The starting design was a 90-residue helical minibinder that the prediction could not place with any certainty on its target, a DUF86 domain-containing protein from Bacteroidota. All structures and outcomes here were computed rather than measured, and real binding may differ.

Target sequence: MFKQDDIANLENIIWAIEKIENSLSSVSNIDELEENEEKYDSVIVKLMNIGESASNISDELKRKKSNVDWKGMYKMRNIIAHSYHKVDVNIIWDIAKNELPIDKKHVSDILKEIDSNG

Starting binder sequence: MSTPEEHLEEMLRKAAEKGVTLDDKSRQVLQILAELAQVPFTPRALLRIFDAIRKAGAMSPYSLLAAHHMLNIAIDALKEMYGEDYDDDQ

In silico complex, binder last:
Amino acid sequence: MFKQDDIANLENIIWAIEKIENSLSSVSNIDELEENEEKYDSVIVKLMNIGESASNISDELKRKKSNVDWKGMYKMRNIIAHSYHKVDVNIIWDIAKNELPIDKKHVSDILKEIDSNG
Amino acid sequence: MSTPEEHLEEMLRKAAEKGVTLDDKSRQVLQILAELAQVPFTPRALLRIFDAIRKAGAMSPYSLLAAHHMLNIAIDALKEMYGEDYDDDQ
Repeated sequence: MFKQDDIANLENIIWAIEKIENSLSSVSNIDELEENEEKYDSVIVKLMNIGESASNISDELKRKKSNVDWKGMYKMRNIIAHSYHKVDVNIIWDIAKNELPIDKKHVSDILKEIDSNG
Repeated sequence: MSTPEEHLEEMLRKAAEKGVTLDDKSRQVLQILAELAQVPFTPRALLRIFDAIRKAGAMSPYSLLAAHHMLNIAIDALKEMYGEDYDDDQ
């Protein structure tokens, strides 16, 4: 049985991904994101939230669910926190548009599995 | 001593022997990298190499973020060694 803290962190990851999706729902391309400082900053903050939550997931869960790149998420948070002004917006866009939907599905499946065993 | 172009041709020949062909985008990226391998490692050259790798789609976005971070560290070191306008090779 997974820890209650794991459930809360998984839910926070999904919440942050959904907030990013909402922020980007009206953004058609990278240039629009880069020009909209408020949305870009919101995406960045939510990416850091994802990485922080991922770092708090138990080692047991990380080992059992290695199809999620928990380490990559935490490294992302650290890089953003220390070098924000040098982060390439093209990479942020690619994470938000192409990687996070995959991560959301994987994390949602973990939550469904916990509920089924619950 | 092989040139970057000779190394590229050998790689393509070996791939063809195994029935592997490269699409046009992958070939263009390899050509750019071969040309850049003979260029001094300036900040601009390093960023061009990184951009080619990103466009090739060979790395996950999380891996690209980490690689770009390490690249910026290398660029900062080059600028400290050679000056802030090293990139301008004027």

The first candidate carried L64A, in the binder's fourth helix, and was a better predicted binder than the start. The new alanine lay at the edge of contact with target I91. The leucine had no reliable placement to compare with, but its bulk may have kept the helix from settling against the target. This candidate became the working design.

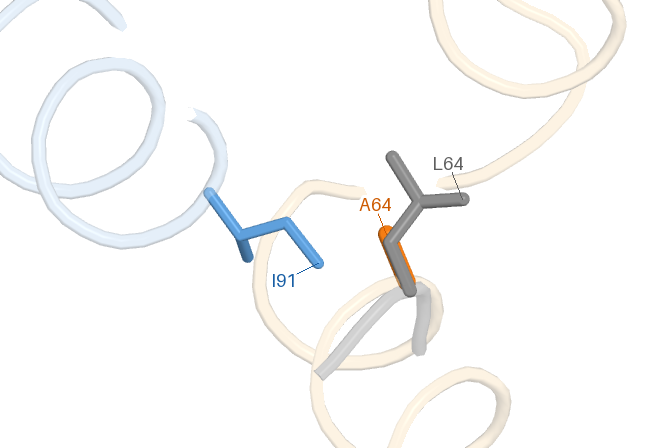
Binder mutation L64A beside target I91, with the old side chain in gray, the new one in orange and the target in blue. These views use one predicted model apiece and draw its polar contacts as dashes; only those that persist from model to model count as bonds in the text.

K25E, in the second helix, left the prediction about where it was. The lysine had made no consistent contact, whereas the glutamate formed a salt bridge with target K71, as did nearby binder D23. These complementary charges brought no clear benefit, and the working design kept its lysine.

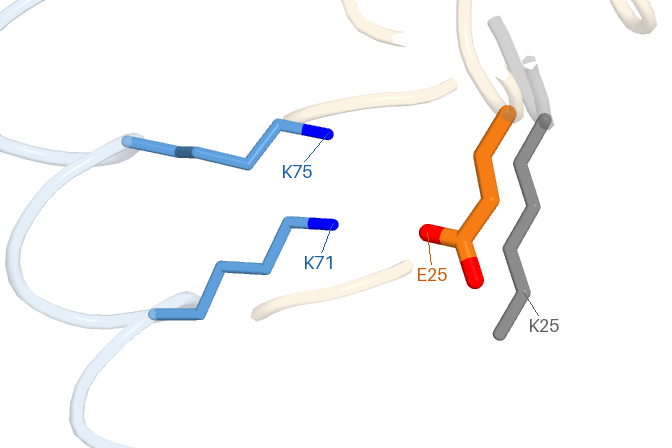
Binder mutation K25E with target K71 and K75.

Pairing K18D in the first helix with P61H in the fourth gave a poorer predicted binder. Binder residue 18 went from grazing target H82 to resting against it. The histidine kept the proline's contacts with target D94, I95 and E99 and added a backbone hydrogen bond to E99. Elsewhere, binder V20 met target I79, while binder F50 came away from target I91. That hydrophobic loss may have outweighed the gains, though neither mutation could be blamed separately.

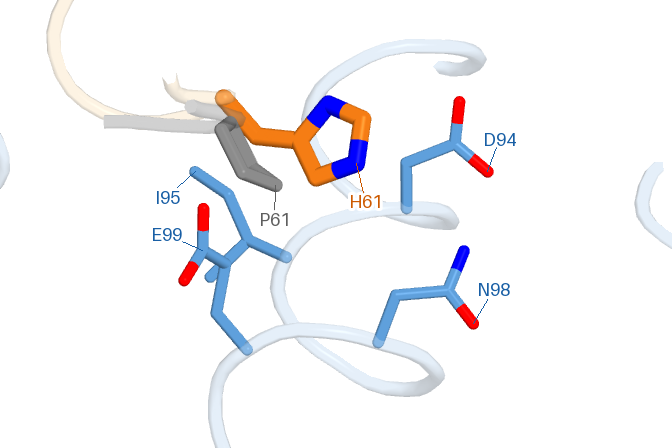
Binder mutation P61H with target D94, I95, N98 and E99.

With S63E, in the fourth helix, the design came out ahead in the prediction. Neither serine nor glutamate engaged the target consistently, but binder D23 gained a salt bridge to target K71. The benefit was therefore probably indirect, perhaps through a shift in how the binder sat. S63E joined the working design.

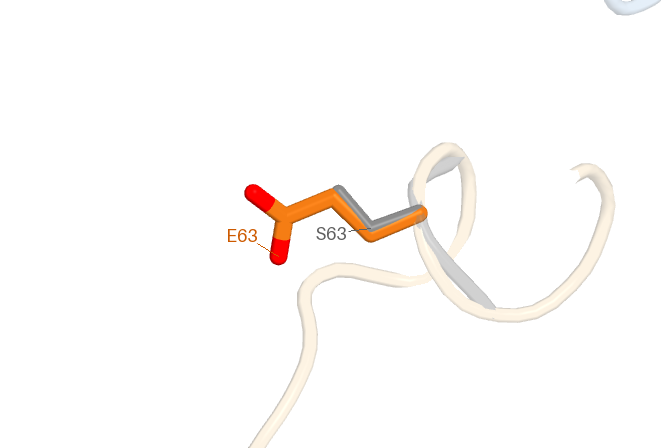
Binder mutation S63E, with no target residue near enough to show.

The next candidate combined L8Y in the first helix with S26D in the second, and it was a better predicted binder. Position 8 stayed out of the interface. At position 26, a serine that had only brushed target K75 became an aspartate that formed a salt bridge with it. This charge pairing is the likelier explanation, although the mutations were never separated. Both were carried forward.

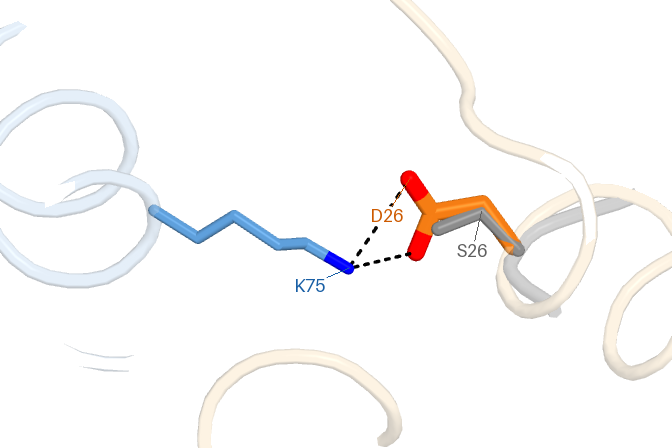
Binder mutation S26D with target K75.

I49V, in the third helix, came out behind in the prediction. Neither side chain had a lasting contact with the target, yet binder N72 lost its contact with target K86. Shortening the isoleucine may have altered the binder's internal packing and, through it, the lie of the fourth helix.

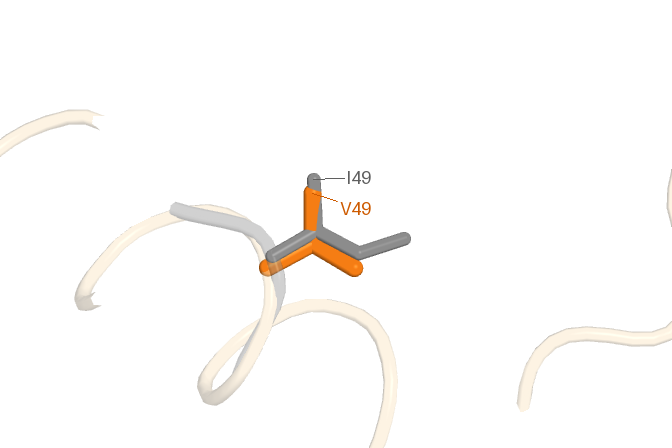
Binder mutation I49V, with no target residue in drawing range.

T42G in a loop, together with A66P in the fourth helix, made a poorer predicted binder. Position 42 remained clear of the target. The proline pressed against target K75 and I79, which the alanine had only skimmed, and binder H68 reached target D88. However, packing was lost between binder D23 and target K71, binder L65 and target I95, and binder N72 and target K86.

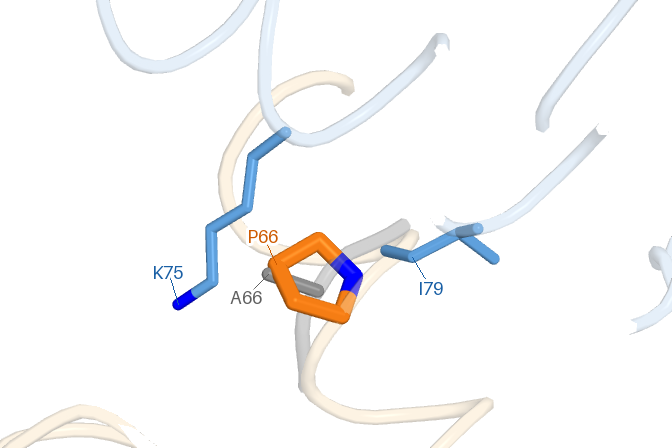
Binder mutation A66P with target K75 and I79.

A66P alone also fell behind the working design in the prediction. The same contacts appeared and disappeared, so those changes did not require T42G. Proline lacks the backbone amide hydrogen that a helix uses for hydrogen bonding, and here it plausibly distorted a helix lying against the target.

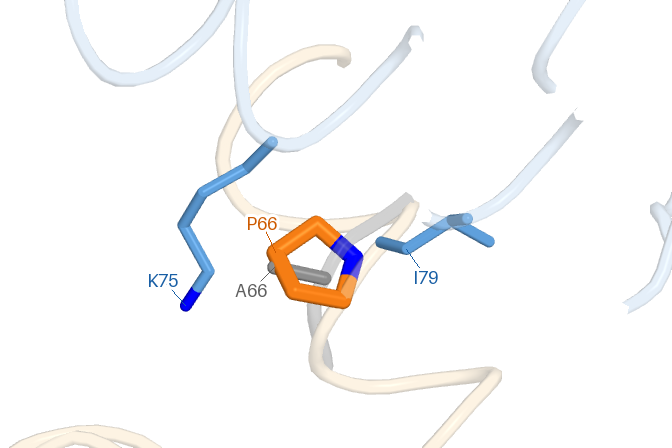
Target K75 and I79 beside binder mutation A66P.

K25E returned alongside Q28E, both in the second helix, and the pair came out ahead in the prediction. Binder E25 made glancing contact with target K71 and K75, where the lysine had made nothing steady, and position 28 stayed unengaged. More negative charge near these target lysines may have helped. K25E alone had been neutral in an earlier design, but the background had since changed, so the credit could not be assigned. Both mutations entered the working design.

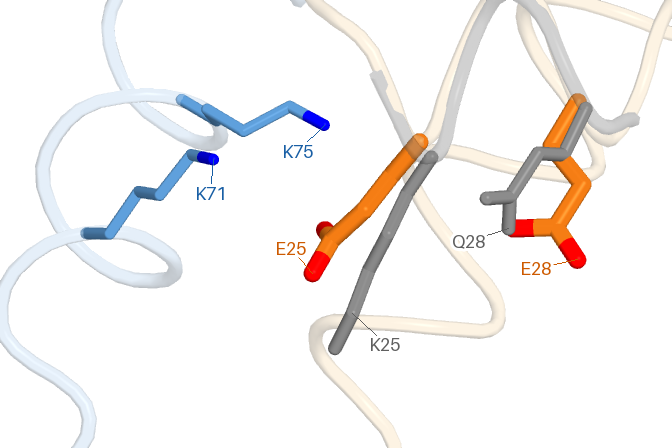
Binder mutations K25E and Q28E with target K71 and K75.

A candidate with M59L in a loop and A67V in the fourth helix finished about level in the prediction. Neither position held a contact with the target before or after these conservative hydrophobic changes, and neither mutation was kept.

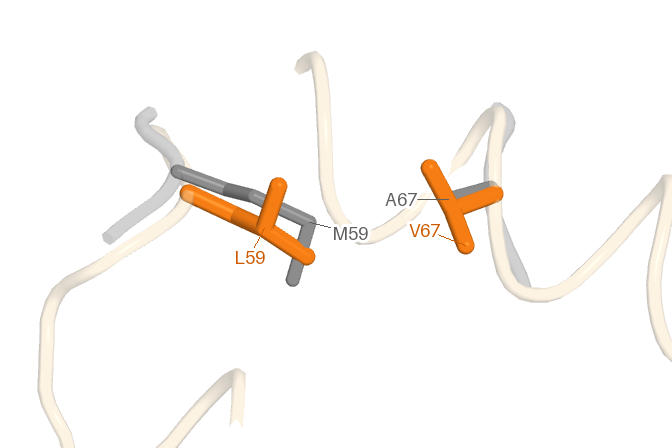
Binder mutations M59L and A67V, with no target residue close enough to appear.

Combining P43A in the third helix with A66P produced a poorer predicted binder. Position 43 lay outside the interface in both forms. The new proline again leaned on target K75 and I79 while binder L65 parted from target I95, and a new salt bridge from binder E25 to target K71 did not compensate. The pattern resembled that of A66P alone, leaving the effect of P43A unknown.

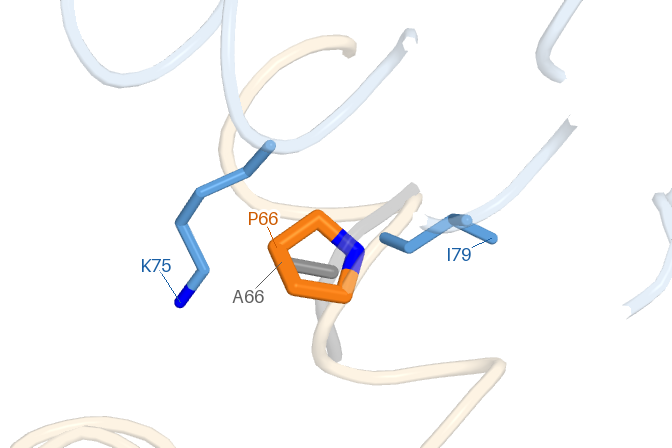
Binder mutation A66P near target K75 and I79.

A52E, in the third helix, put the design behind in the prediction. Neither alanine nor glutamate engaged the target, and the only change elsewhere was a salt bridge gained between binder E25 and target K71. The contacts did not explain the result.

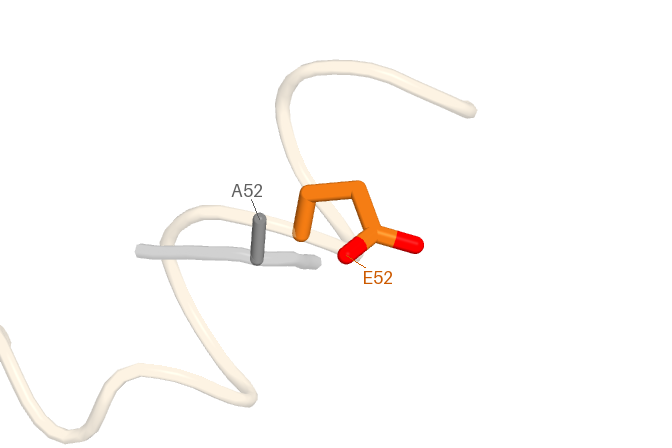
Binder mutation A52E, with no target residue near enough to draw.

Applied by itself to the working design that now included E25 and E28, A66P was again a poorer predicted binder. Closer contact with target K75 and I79 once more came with the separation of binder L65 from target I95. The recurrence suggested that an undistorted helix, with that leucine seated, mattered more than added contact at position 66.

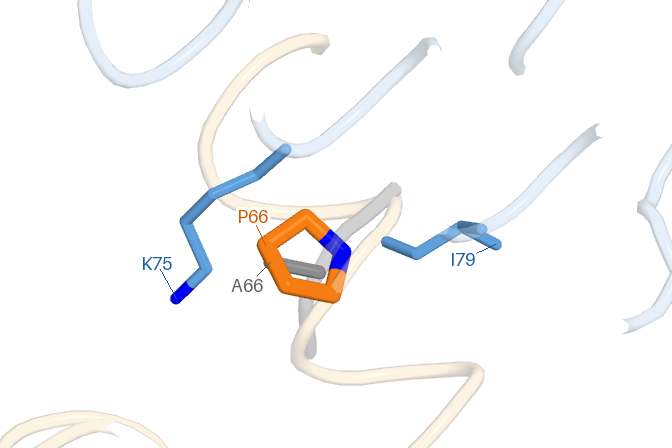
The binder's A66P mutation with the target's K75 and I79.

A64T revisited the fourth helix and came out behind in the prediction. Threonine sat more fully against target I91 than alanine had, but binder R54 lost its own packing on that isoleucine. Since alanine was favored over both leucine and threonine, this position probably needed a small side chain that left room for others around target I91.

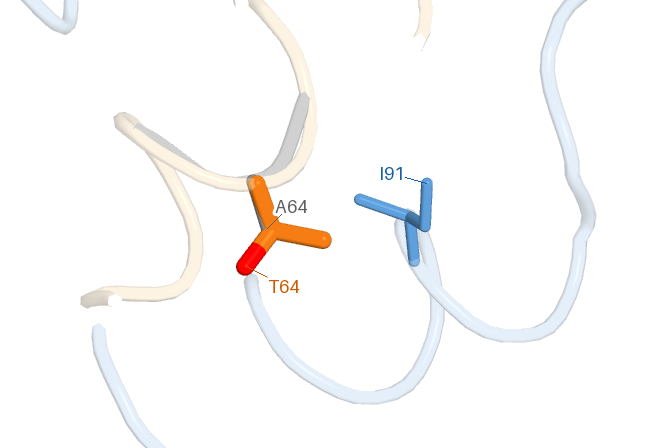
Binder mutation A64T with target I91.

R54V in the third helix and P61E in the fourth together gave a far poorer predicted binder. The arginine had lain against target I91 and formed a salt bridge with target D94, and the short, uncharged valine did neither. Glutamate at position 61 preserved the contacts with target D94, I95 and E99 but brought a negative charge close to D94. Replacing attraction with repulsion at this acidic patch probably explained the large drop, though each mutation's share was unresolved. Binder E25 also gained a salt bridge to target K71, without rescuing the candidate.

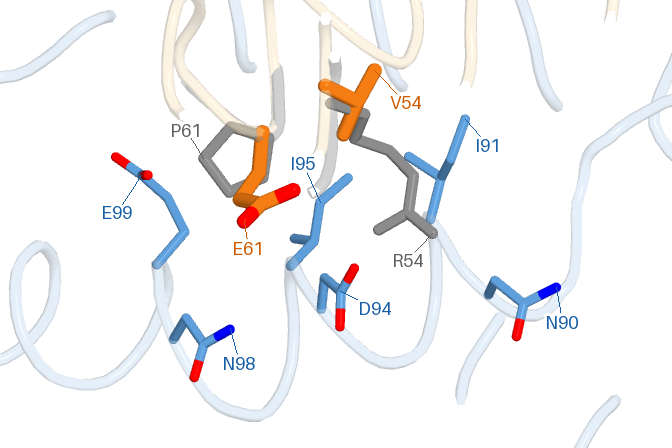
Binder mutations R54V and P61E with target N90, I91, D94, I95, N98 and E99.

The prediction was essentially unchanged by A56S, in the third helix. Neither the alanine nor the slightly more polar serine found a steady partner on the target, and the working design stayed as it was.

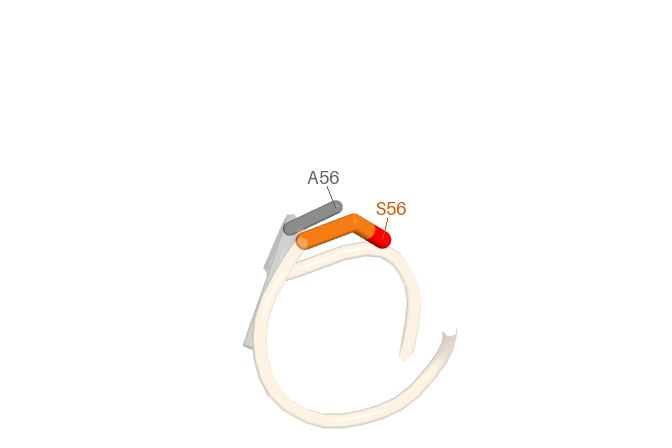
Binder mutation A56S, with no target residue within drawing distance.

K18R in the first helix, with A66S in the fourth, roughly tied with the working design in the prediction. Arginine left a positive charge near target K86, just as lysine had, and serine skimmed target K75 and I79 much like alanine. Neither was adopted. The apparent tolerance of serine suggested that the earlier trouble at position 66 came from proline's particular geometry.

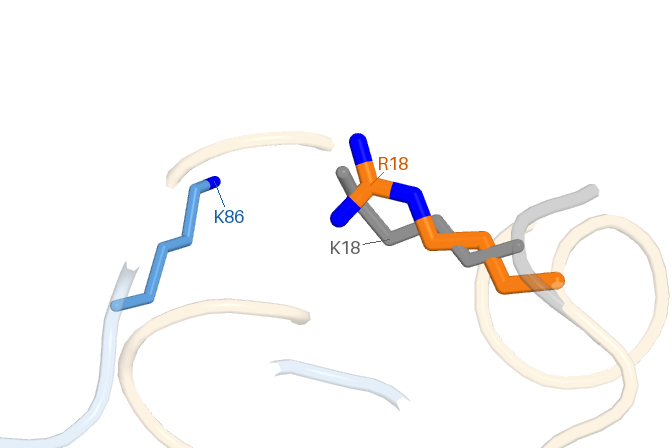
Binder mutation K18R with target K86.

When D51E in the third helix accompanied A66P, the candidate came out far behind in the prediction. The aspartate had made no regular contact, but the longer glutamate carried its negative charge close to target D88. The proline again bore on target K75 and I79, binder L65 lost target I95, and binder E25 gained a salt bridge to target K71. The drop exceeded that for A66P alone, so repulsion from target D88 likely added to the cost.

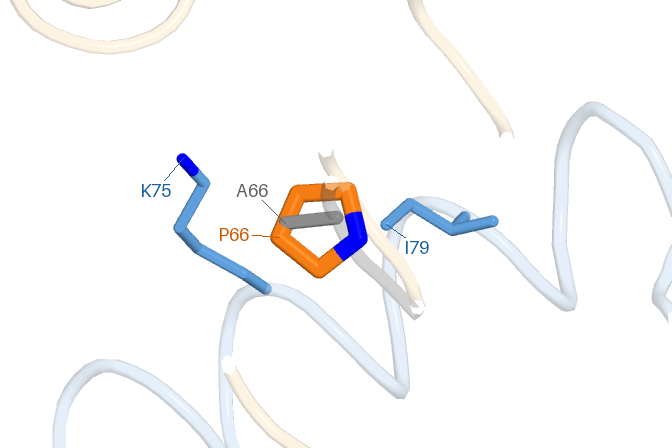
Binder mutation A66P alongside target K75 and I79.

On its own, the loop mutation M59L made neither a clearly better nor a clearly poorer predicted binder. Leucine, like methionine, had no persistent contact with the target, and it was not retained.

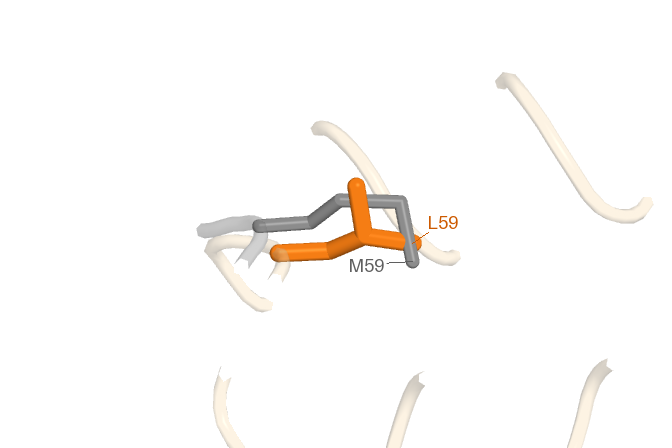
Binder mutation M59L, with no target residue close enough to show.

The best design overall carried L8Y, K25E, S26D, Q28E, S63E and L64A. It was a far better predicted binder than the start, and its interface was modelled with confidence.

Final binder sequence: MSTPEEHYEEMLRKAAEKGVTLDDEDREVLQILAELAQVPFTPRALLRIFDAIRKAGAMSPYEALAAHHMLNIAIDALKEMYGEDYDDDQ

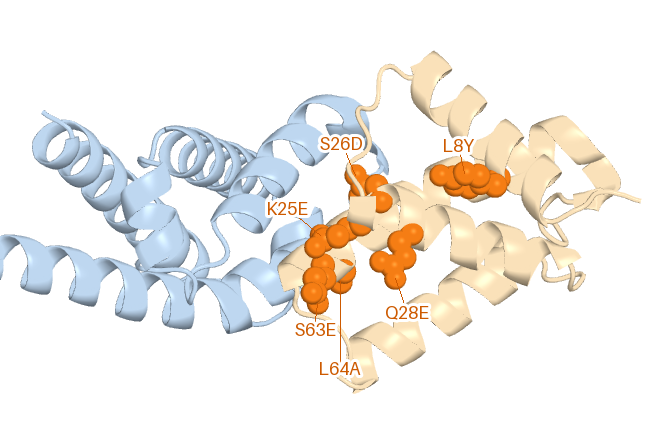
The whole final complex, with the target in pale blue, the binder in pale orange and side chains that differ from the start as orange spheres.

The predictions favored a binder that laid an unbroken fourth helix across the target's hydrophobic M76, I79, I91 and I95. The aliphatic side chain of binder L65 reached all of these, and binder P61 rested on target D94, I95 and E99. The aromatic Y62 of the binder lay against target D69, G72, M73, M76, I95 and E99 and hydrogen bonded to target D103. Binder F50 and H68 covered target I91, while binder H69 met target I79 and hydrogen bonded to target S83. Most of these binder residues were never mutated, so their importance was inferred from the modelled structure.

Around that core, the predictions favored complementary charge: acidic binder D23 and D26 toward the target's K71 and K75 patch, acidic binder D76 toward target K86, and the long, basic binder R54 across target I91 to D94. Small residues suited binder positions 64 and 66, with alanine best of those tried at 64 and alanine or serine acceptable at 66. The predictions went against proline at 66, against candidates that brought glutamate near target D88 or D94, and against I49V and A52E, even though those lay outside the interface. An added contact was generally a poor trade when it came with lost packing on target I91 or I95.